Student: The target is TnsA endonuclease C-terminal domain-containing protein, from the Burkholderia cepacia complex: MHADRSKNLAWIFRAANDMLGRDLSEAELTAQRALYQLVRRRPSMSVMEACREVDRSLVITAGSGVRAFRQLAATKRICFDLDTVDPLGIRLAEVRTSTTGMSHRR

The starting antibody Fv is: VH: EVQLVESGGGLVQPGGSLRLSCAASGFTNDFDALHWVRQAPGKGLEWVAYIIIAFDLTSYADSVKGRFTISADTSKNTAYLQMNSLRAEDTAVYYCAREPHDSDSEPTYALDYWGQGTLVTVSS VL: DIQMTQSPSSLSASVGDRVTITCRASQSTNNYVAWYQQKPGKAPKLLIYSVSSLQSGVPSRFSGSRSGTDFTLTISSLQPEDFATYYCQQAGFNPRLTFGQGTKVEIK

Modelled complex:
């Protein structure tokens, strides 16, 4: 069954397409960095909970955390089981990080 | 009950360094932000920096960026402000203050608990 | 960056007076605006958050409101313990906090 995998790949690919031809904003980069730290540090949180905490902590547009998650997946900084029926419902323990950490500017 | 106690203030020469500490008690949520806010004698409040431990996220005012570094030691419930390349205009009372985080409430981004402050004097 | 311009810089008032303090944002902004009271030699104390929400333990004579880019703190009937300096604060992205320059409320 490829339906969930195809849906999840398209969902990530749209984020990759959105990044083409532009620089990411400070808000986008900060949300990615914050979310990446939660993936490393909070295995019992769900992806949805982590994205919500990013949105609530940074004074940014709602949905910015989910956008950051998709951007991290699109750049392969994180990986998860693409056959999942619900990427936002999985636990951060099921999300793997790249061995190269996210760099941050000062 | 949340309590914040600053320490480490004192007299220092221009170009010198000083490390402030903020000992926190009653914190149970590392999504809370800890801020440093300073007040020069007879002047208003100026935001300096913050840290959110859960994200390993720090931010700085432009006036101190590159000279000040905020960090935390969770084993001691203490945040630090390392101040390098101090200038006369850094003379102020330095407060640490909490921005609370509660997953069940709307975010406020306001500072609900403040320490008593510690005085830093930069004078030749 | 959003700047908060606070007015007046100082005012003289009598016990019982209605006092109004205004912060004007330099451009359209969010509702993450707070008000603080500070007495000489003391740390600031949070009064109002999110424009109009009263912090626990703060008397109901304090209120906050917004009209466009103007944010207002009102003290409906000034009490002796209210002579202090008041600051507004706005939170922007990442969050960077910006304080108004303060309003000193003095006894007439």
């Amino acid at each position: 069954m490829h339906a969930d995998r195809s849906k999840n790949l398209a969902w990530i690919f749209r984020a990759a397409n959105d990044m083409l031809g532009r620089d990411l904003s400070e808000a986008e980069l900060t949300a990615q960095r914050a979310l990446y730290q939660l993936v490393r540090r909070r295995p019992s949180m769900s992806v949805m909970e982590a994205c919500r905490e990013v949105d609530r902590s940074l004074v940014i547009t709602a949905g910015s955390g989910v956008r950051a998650f998709r951007q991290l997946a699109a750049t392969k900084r994180i990986c998860f089981d693409l056959d999942t029926v619900d990427p936002l419902g999985i636990r951060l323990a099921e999300v793997r990080t790249s061995t190269t950490g996210m760099s941050h500017r000062r | 009950e949340v309590q914040l106690v600053e320490s480490g203030g004192g007299l220092v020469q221009p170009g010198g360094s000083l490390r402030l500490s903020c000992a926190a008690s009653g914190f149970t949520n590392d999504f809370d932000a800890l801020h440093w806010v300073r007040q020069a004698p007879g002047k208003g409040l100026e935001w300096v920096a913050y840290i959110i431990i859960a994200f390993d996220l720090t931010s700085y005012a432009d006036s101190v960026k590159g000279r000040f570094t905020i960090s935390a030691d969770t084993s001691k419930n203490t945040a630090y402000l390392q101040m390098n390349s101090l200038r006369a205009e850094d003379t102020a009372v330095y407060y640490c203050a909490r921005e609370p985080h509660d997953s069940d409430s709307e975010p406020t981004y306001a500072l609900d608990y403040w320490g008593q402050g510690t005085l830093v004097t930069v004078s030749s | 960056d959003i700047q908060m311009t606070q007015s007046p810089s100082s005012l003289s008032a009598s016990v019982g007076d209605r006092v109004t303090i205004t912060c004007r944002a330099s451009q359209s902004t969010n509702n993450y605006v707070a008000w603080y009271q500070q007495k000489p030699g003391k740390a600031p104390k949070l009064l109002i958050y999110s424009v109009s929400s009263l912090q626990s333990g703060v008397p109901s004579r304090f209120s906050g409101s917004r009209s466009g880019t103007d944010f207002t703190l009102t003290i409906s009937s000034l009490q002796p313990e209210d002579f202090a300096t008041y600051y507004c604060q706005q939170a922007g992205f990442n969050p960077r906090l910006t304080f108004g320059q303060g309003t000193k409320v003095e006894i007439k």

Tutor: However believable, these structures and binding effects are computed, not measured.

Student: Numbering sequentially along each chain, what does HC Asp30Asn/Tyr50Trp do?

Tutor: It is predicted to bind worse, so the starting design remains the current lead. Neutral Asn30 loses aspartate's salt bridge to target Arg42. Tyr50 grazed target Leu58, whereas the larger Trp50 meets target Arg52 in a shifted pose. Either change could be responsible.

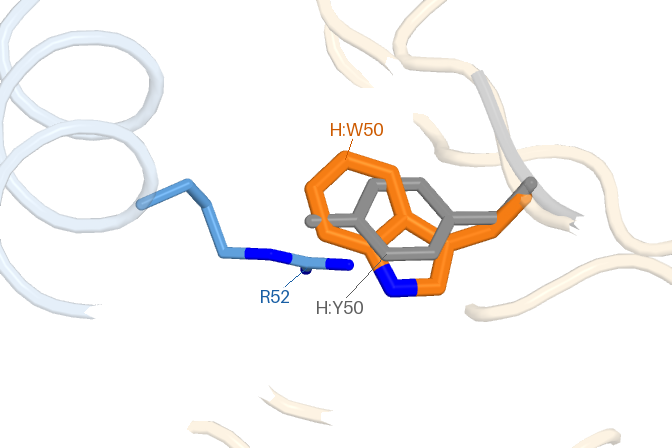
HC Tyr50Trp near target Arg52, with the old binder overlaid on the new pose (old side chain gray, new orange, target blue). Here and below, any dashes link polar atoms that lie close in one sampled model; the text follows the consensus of the predictions, so the two can differ.

Student: And HC Ile52Phe/Leu57Ser/Asp102Tyr?

Tutor: This trial is predicted to be severely damaging. Previously, Ile52 and Leu57 lightly touched the target, and Asp102 made a backbone hydrogen bond to target Arg56. The variant has no reliable pose, leaving the cause unclear.

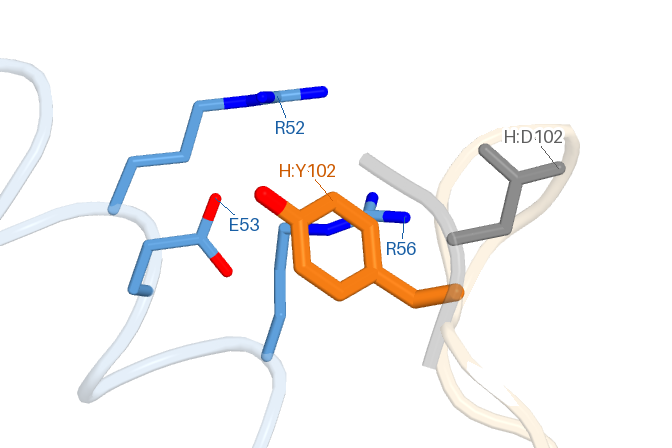
HC Asp102Tyr, overlaid on the earlier pose, with target Arg52, Glu53 and Arg56.

Student: What about HC Phe55Leu/Ser105Gly with LC Pro95Arg?

Tutor: The combination is predicted to stabilize the complex and becomes the current lead. In CDR-H2, Leu55 keeps phenylalanine's contact with target Ala34 and Leu38, while Gly105 gives up a backbone bond to target Arg56. In CDR-L3, Pro95 lay against target Leu58 and Val59; Arg95 instead hydrogen-bonds to the backbone of target Ser57. That bond may help, but the mutations' contributions cannot be separated.

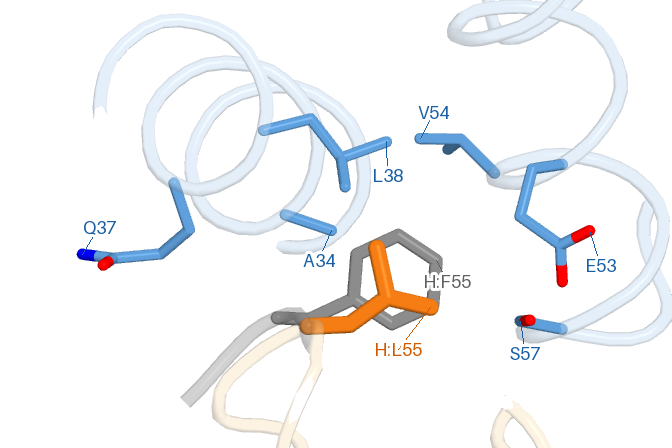
HC Phe55Leu with target Ala34, Leu38, Val54 and Ser57.

Student: What if that lead takes HC Leu55Phe with LC Arg95Asn?

Tutor: Binding is far less likely, by the model, and no dependable pose emerges. Phe55 worked in the starting design, so suspicion falls on Asn95, perhaps too short to reach target Ser57 as arginine did, or on the pairing.

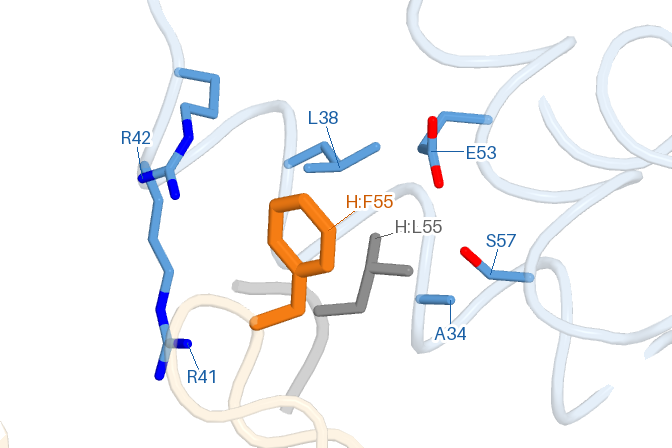
HC Leu55Phe, overlaid on the earlier pose, with target Ala34, Leu38 and Ser57.

Student: How does LC Gly92Ser fare?

Tutor: It is predicted to be advantageous and joins the current lead. Both residues only brush target Leu58 and Val59, so contacts don't explain the gain. Serine might steady the loop, being less flexible than glycine.

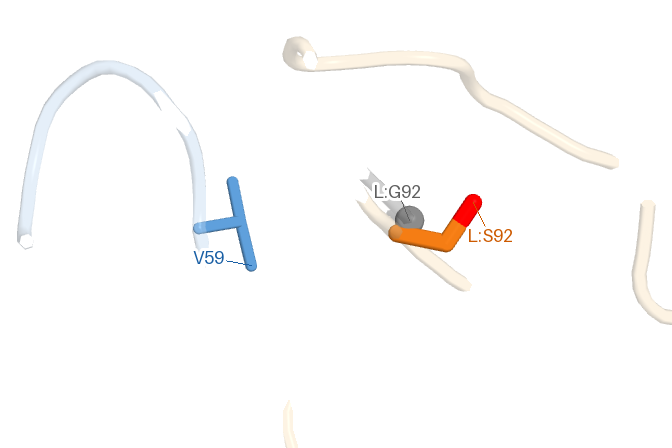
LC Gly92Ser beside target Val59.

Student: And HC Leu57Ile with LC Asn30Gly/Tyr32His?

Tutor: These are predicted to destabilize the complex greatly. Leu57 rested against target Ala34 and Leu58, while Tyr32 covered target Val59 and Asn30 skimmed it. Disturbing these nonpolar contacts may be costly, though without a trustworthy pose that is conjecture.

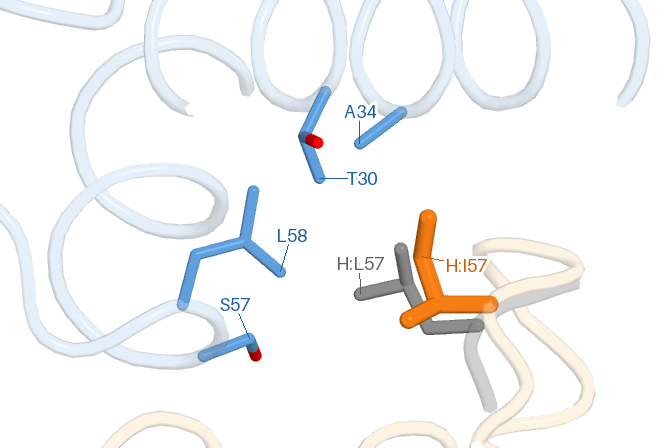
HC Leu57Ile with target Thr30, Ala34, Ser57 and Leu58.

Student: What happens with HC Asp102Ser?

Tutor: The design is predicted to bind better, making it the current lead. Asp102 had no stable contact by this stage, whereas Ser102 restores the backbone hydrogen bond to target Arg56. A small, neutral side chain may let CDR-H3 settle more easily.

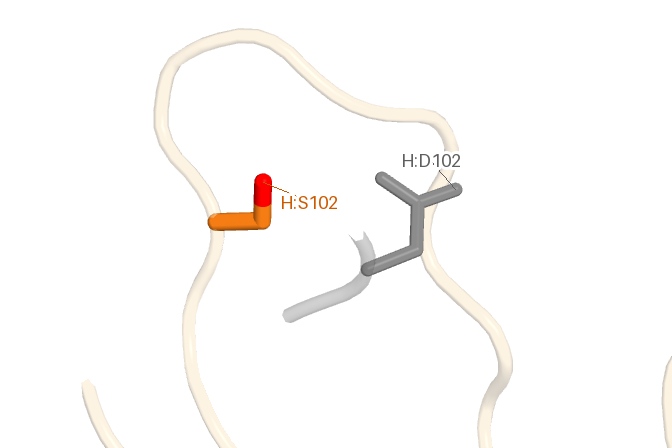
HC Asp102Ser, with the old binder overlaid on the new pose and no target residue close enough to draw.

Student: And LC Phe93Lys?

Tutor: That is predicted to be highly damaging. Phenylalanine nestled against target Glu26, Ala27, Thr30, Leu58 and Ile60; lysine merely grazes target Leu58 and Val59. A flexible, charged chain seems a poor substitute for a broad hydrophobic ring.

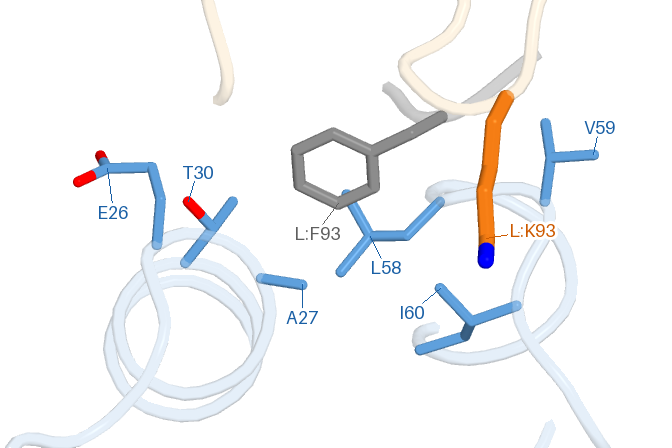
LC Phe93Lys with target Glu26, Ala27, Thr30, Leu58 and Ile60.

Student: What does LC Arg95Met do?

Tutor: It makes binding less likely, by the model. Methionine still lies against target Ser57 but cannot donate arginine's hydrogen bond to that backbone, which probably explains the drop.

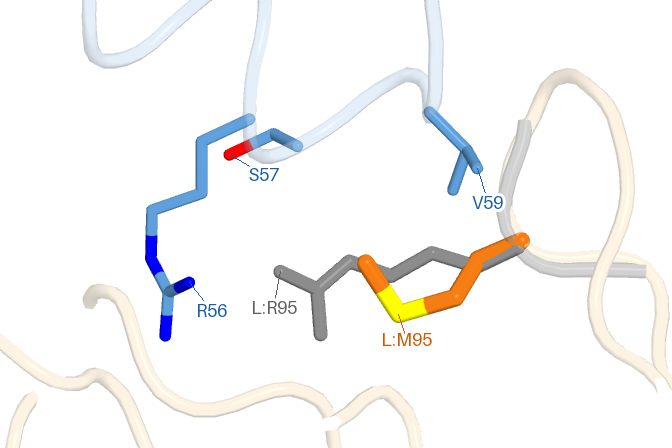
LC Arg95Met with target Arg56, Ser57 and Val59.

Student: How about LC Phe93His?

Tutor: It is predicted to bind much worse. Histidine holds none of phenylalanine's contacts, and HC Tyr109 also stops resting on target Arg56. Together with the lysine result, this suggests the site needs hydrophobic bulk that a smaller, polar ring cannot supply.

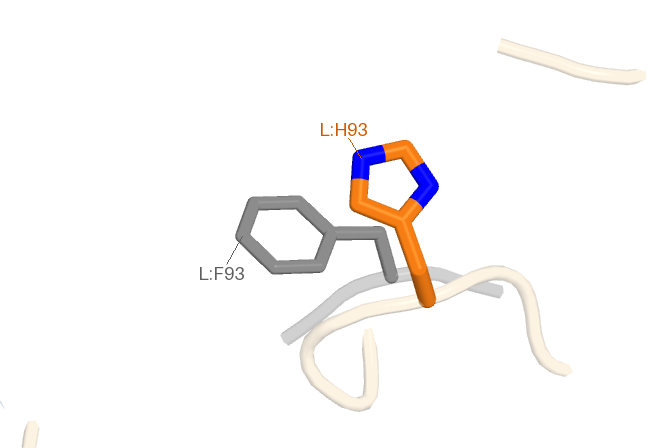
LC Phe93His, with the old binder overlaid on the new pose and no target residue close enough to draw.

Student: And HC Asn29Ser/Glu99Asn?

Tutor: The pair is predicted to be advantageous and enters the current lead. Neither position steadily touches the target before or after, so any effect is presumably indirect, perhaps through the shapes of CDR-H1 and CDR-H3.

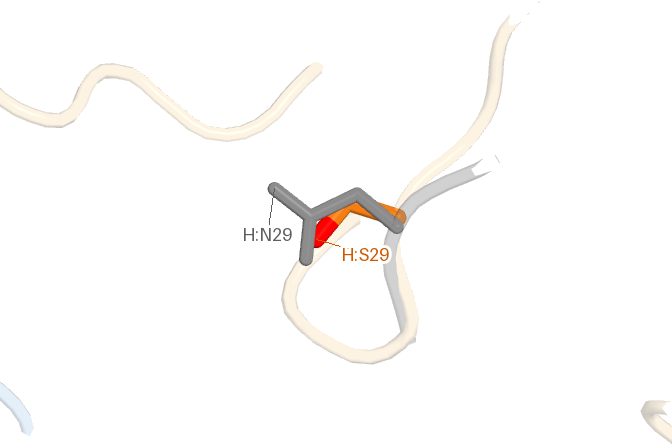
HC Asn29Ser, with no target residue close enough to draw.

Student: What comes of LC Arg95Ile?

Tutor: It is predicted to destabilize the complex sharply. Like methionine, isoleucine touches target Ser57 without the hydrogen bond. HC contacts also rearrange: Asp56 gains a salt bridge to target Arg41, while Ala54 loses its backbone bond there. Branching near the backbone may be why isoleucine fares worse than methionine.

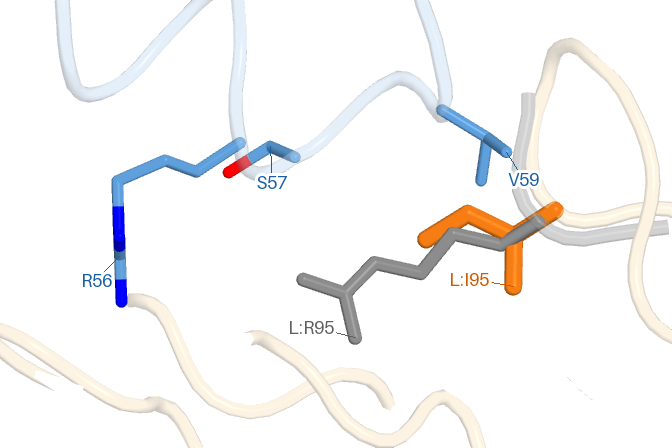
LC Arg95Ile with target Arg56, Ser57 and Val59.

Student: And HC Pro107Thr?

Tutor: It is predicted to be tolerated, with no real gain, so proline stays. Threonine has less contact with target Arg56, and HC Ser102 and Gly105 lose their backbone bonds to it. New contact between LC Arg95 and target Val59 may compensate.

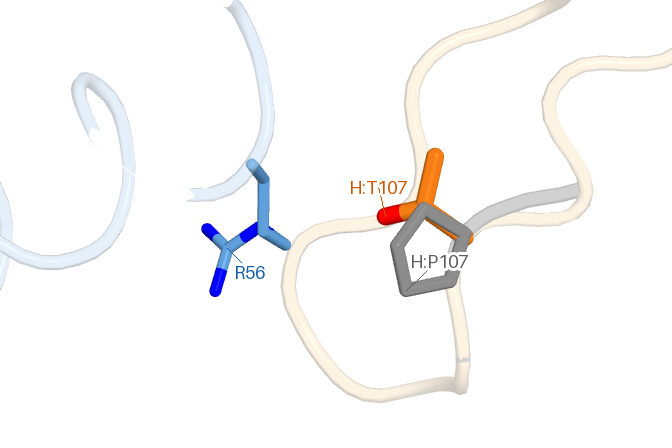
HC Pro107Thr beside target Arg56.

Student: What about HC Phe31Tyr/Ile52Phe?

Tutor: The model makes this variant less likely to bind. Phe31 sat against target Leu38, Arg42 and Glu53; Tyr31 only skims Arg42, and HC Asp30 loses its salt bridge there. Phe52 touches target Ser57 as isoleucine did. Tyrosine's hydroxyl may fit poorly, although the added bulk at 52 could also matter.

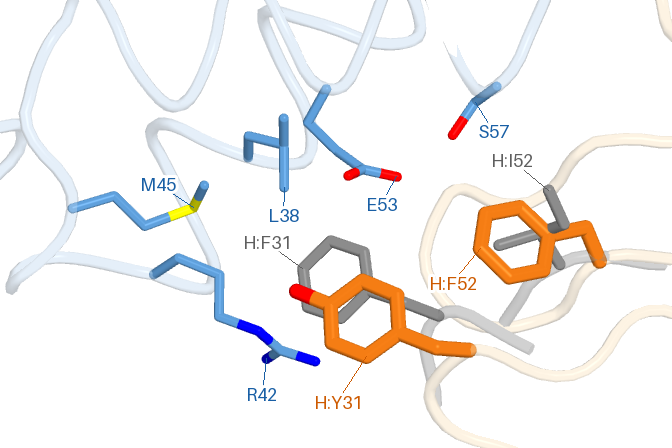
HC Phe31Tyr/Ile52Phe with target Leu38, Arg42, Glu53 and Ser57.

Student: And HC Asp56Gln/Tyr109Gln with LC Ser92His?

Tutor: This set is predicted to be damaging. Gln56 and His92 keep their predecessors' contacts. Gln109 retains the hydrogen bond to target Arg56's backbone but loses the packing that tyrosine gave against that residue. HC Ile53 and Ala54 also lose their backbone bonds to target Arg41. No single mutation can be blamed.

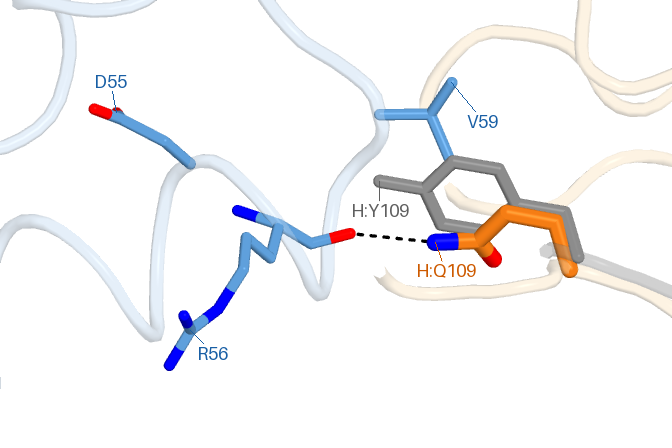
HC Tyr109Gln with target Asp55, Arg56 and Val59.

Student: Which design is best overall?

Tutor: The one carrying HC Asn29Ser/Phe55Leu/Glu99Asn/Asp102Ser/Ser105Gly and LC Gly92Ser/Pro95Arg. It has a confidently modelled interface and is predicted to bind far better than the start.

Its sequence is: VH: EVQLVESGGGLVQPGGSLRLSCAASGFTSDFDALHWVRQAPGKGLEWVAYIIIALDLTSYADSVKGRFTISADTSKNTAYLQMNSLRAEDTAVYYCARNPHSSDGEPTYALDYWGQGTLVTVSS VL: DIQMTQSPSSLSASVGDRVTITCRASQSTNNYVAWYQQKPGKAPKLLIYSVSSLQSGVPSRFSGSRSGTDFTLTISSLQPEDFATYYCQQASFNRRLTFGQGTKVEIK

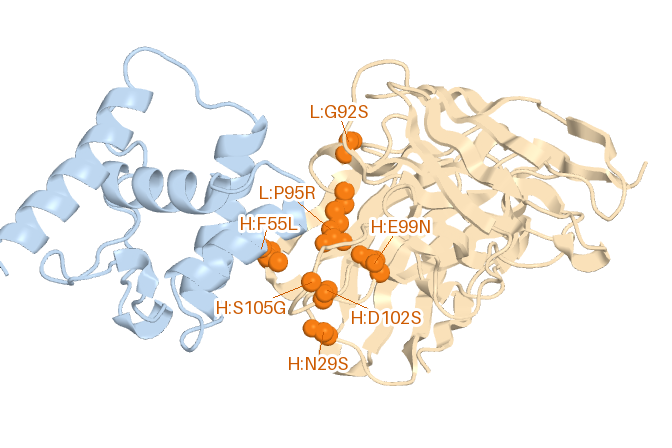
The final complex, with the target pale blue, the binder pale orange and the changed side chains as orange spheres.

Student: So what does this target want from a binder?

Tutor: The predictions most clearly favor a hydrophobic ring at LC 93, against target Ala27, Thr30, Leu58 and Ile60, and a long hydrogen-bond donor at LC 95, reaching target Ser57's backbone. They also favor serine at LC 92 and at HC 102, where CDR-H3 meets target Arg56.

With less certainty, since these positions changed only in combinations, they favor HC Leu55 and Leu57 along the target helices, and HC Asp30 and Phe31 by target Arg42. The same goes for HC Tyr109 and LC Tyr32 around target Val59, and for CDR-H2's backbone bonds to target Arg41.

They argue against lysine or histidine at LC 93, and against trading LC Arg95 for a nonpolar side chain that preserves the contact but loses the hydrogen bond.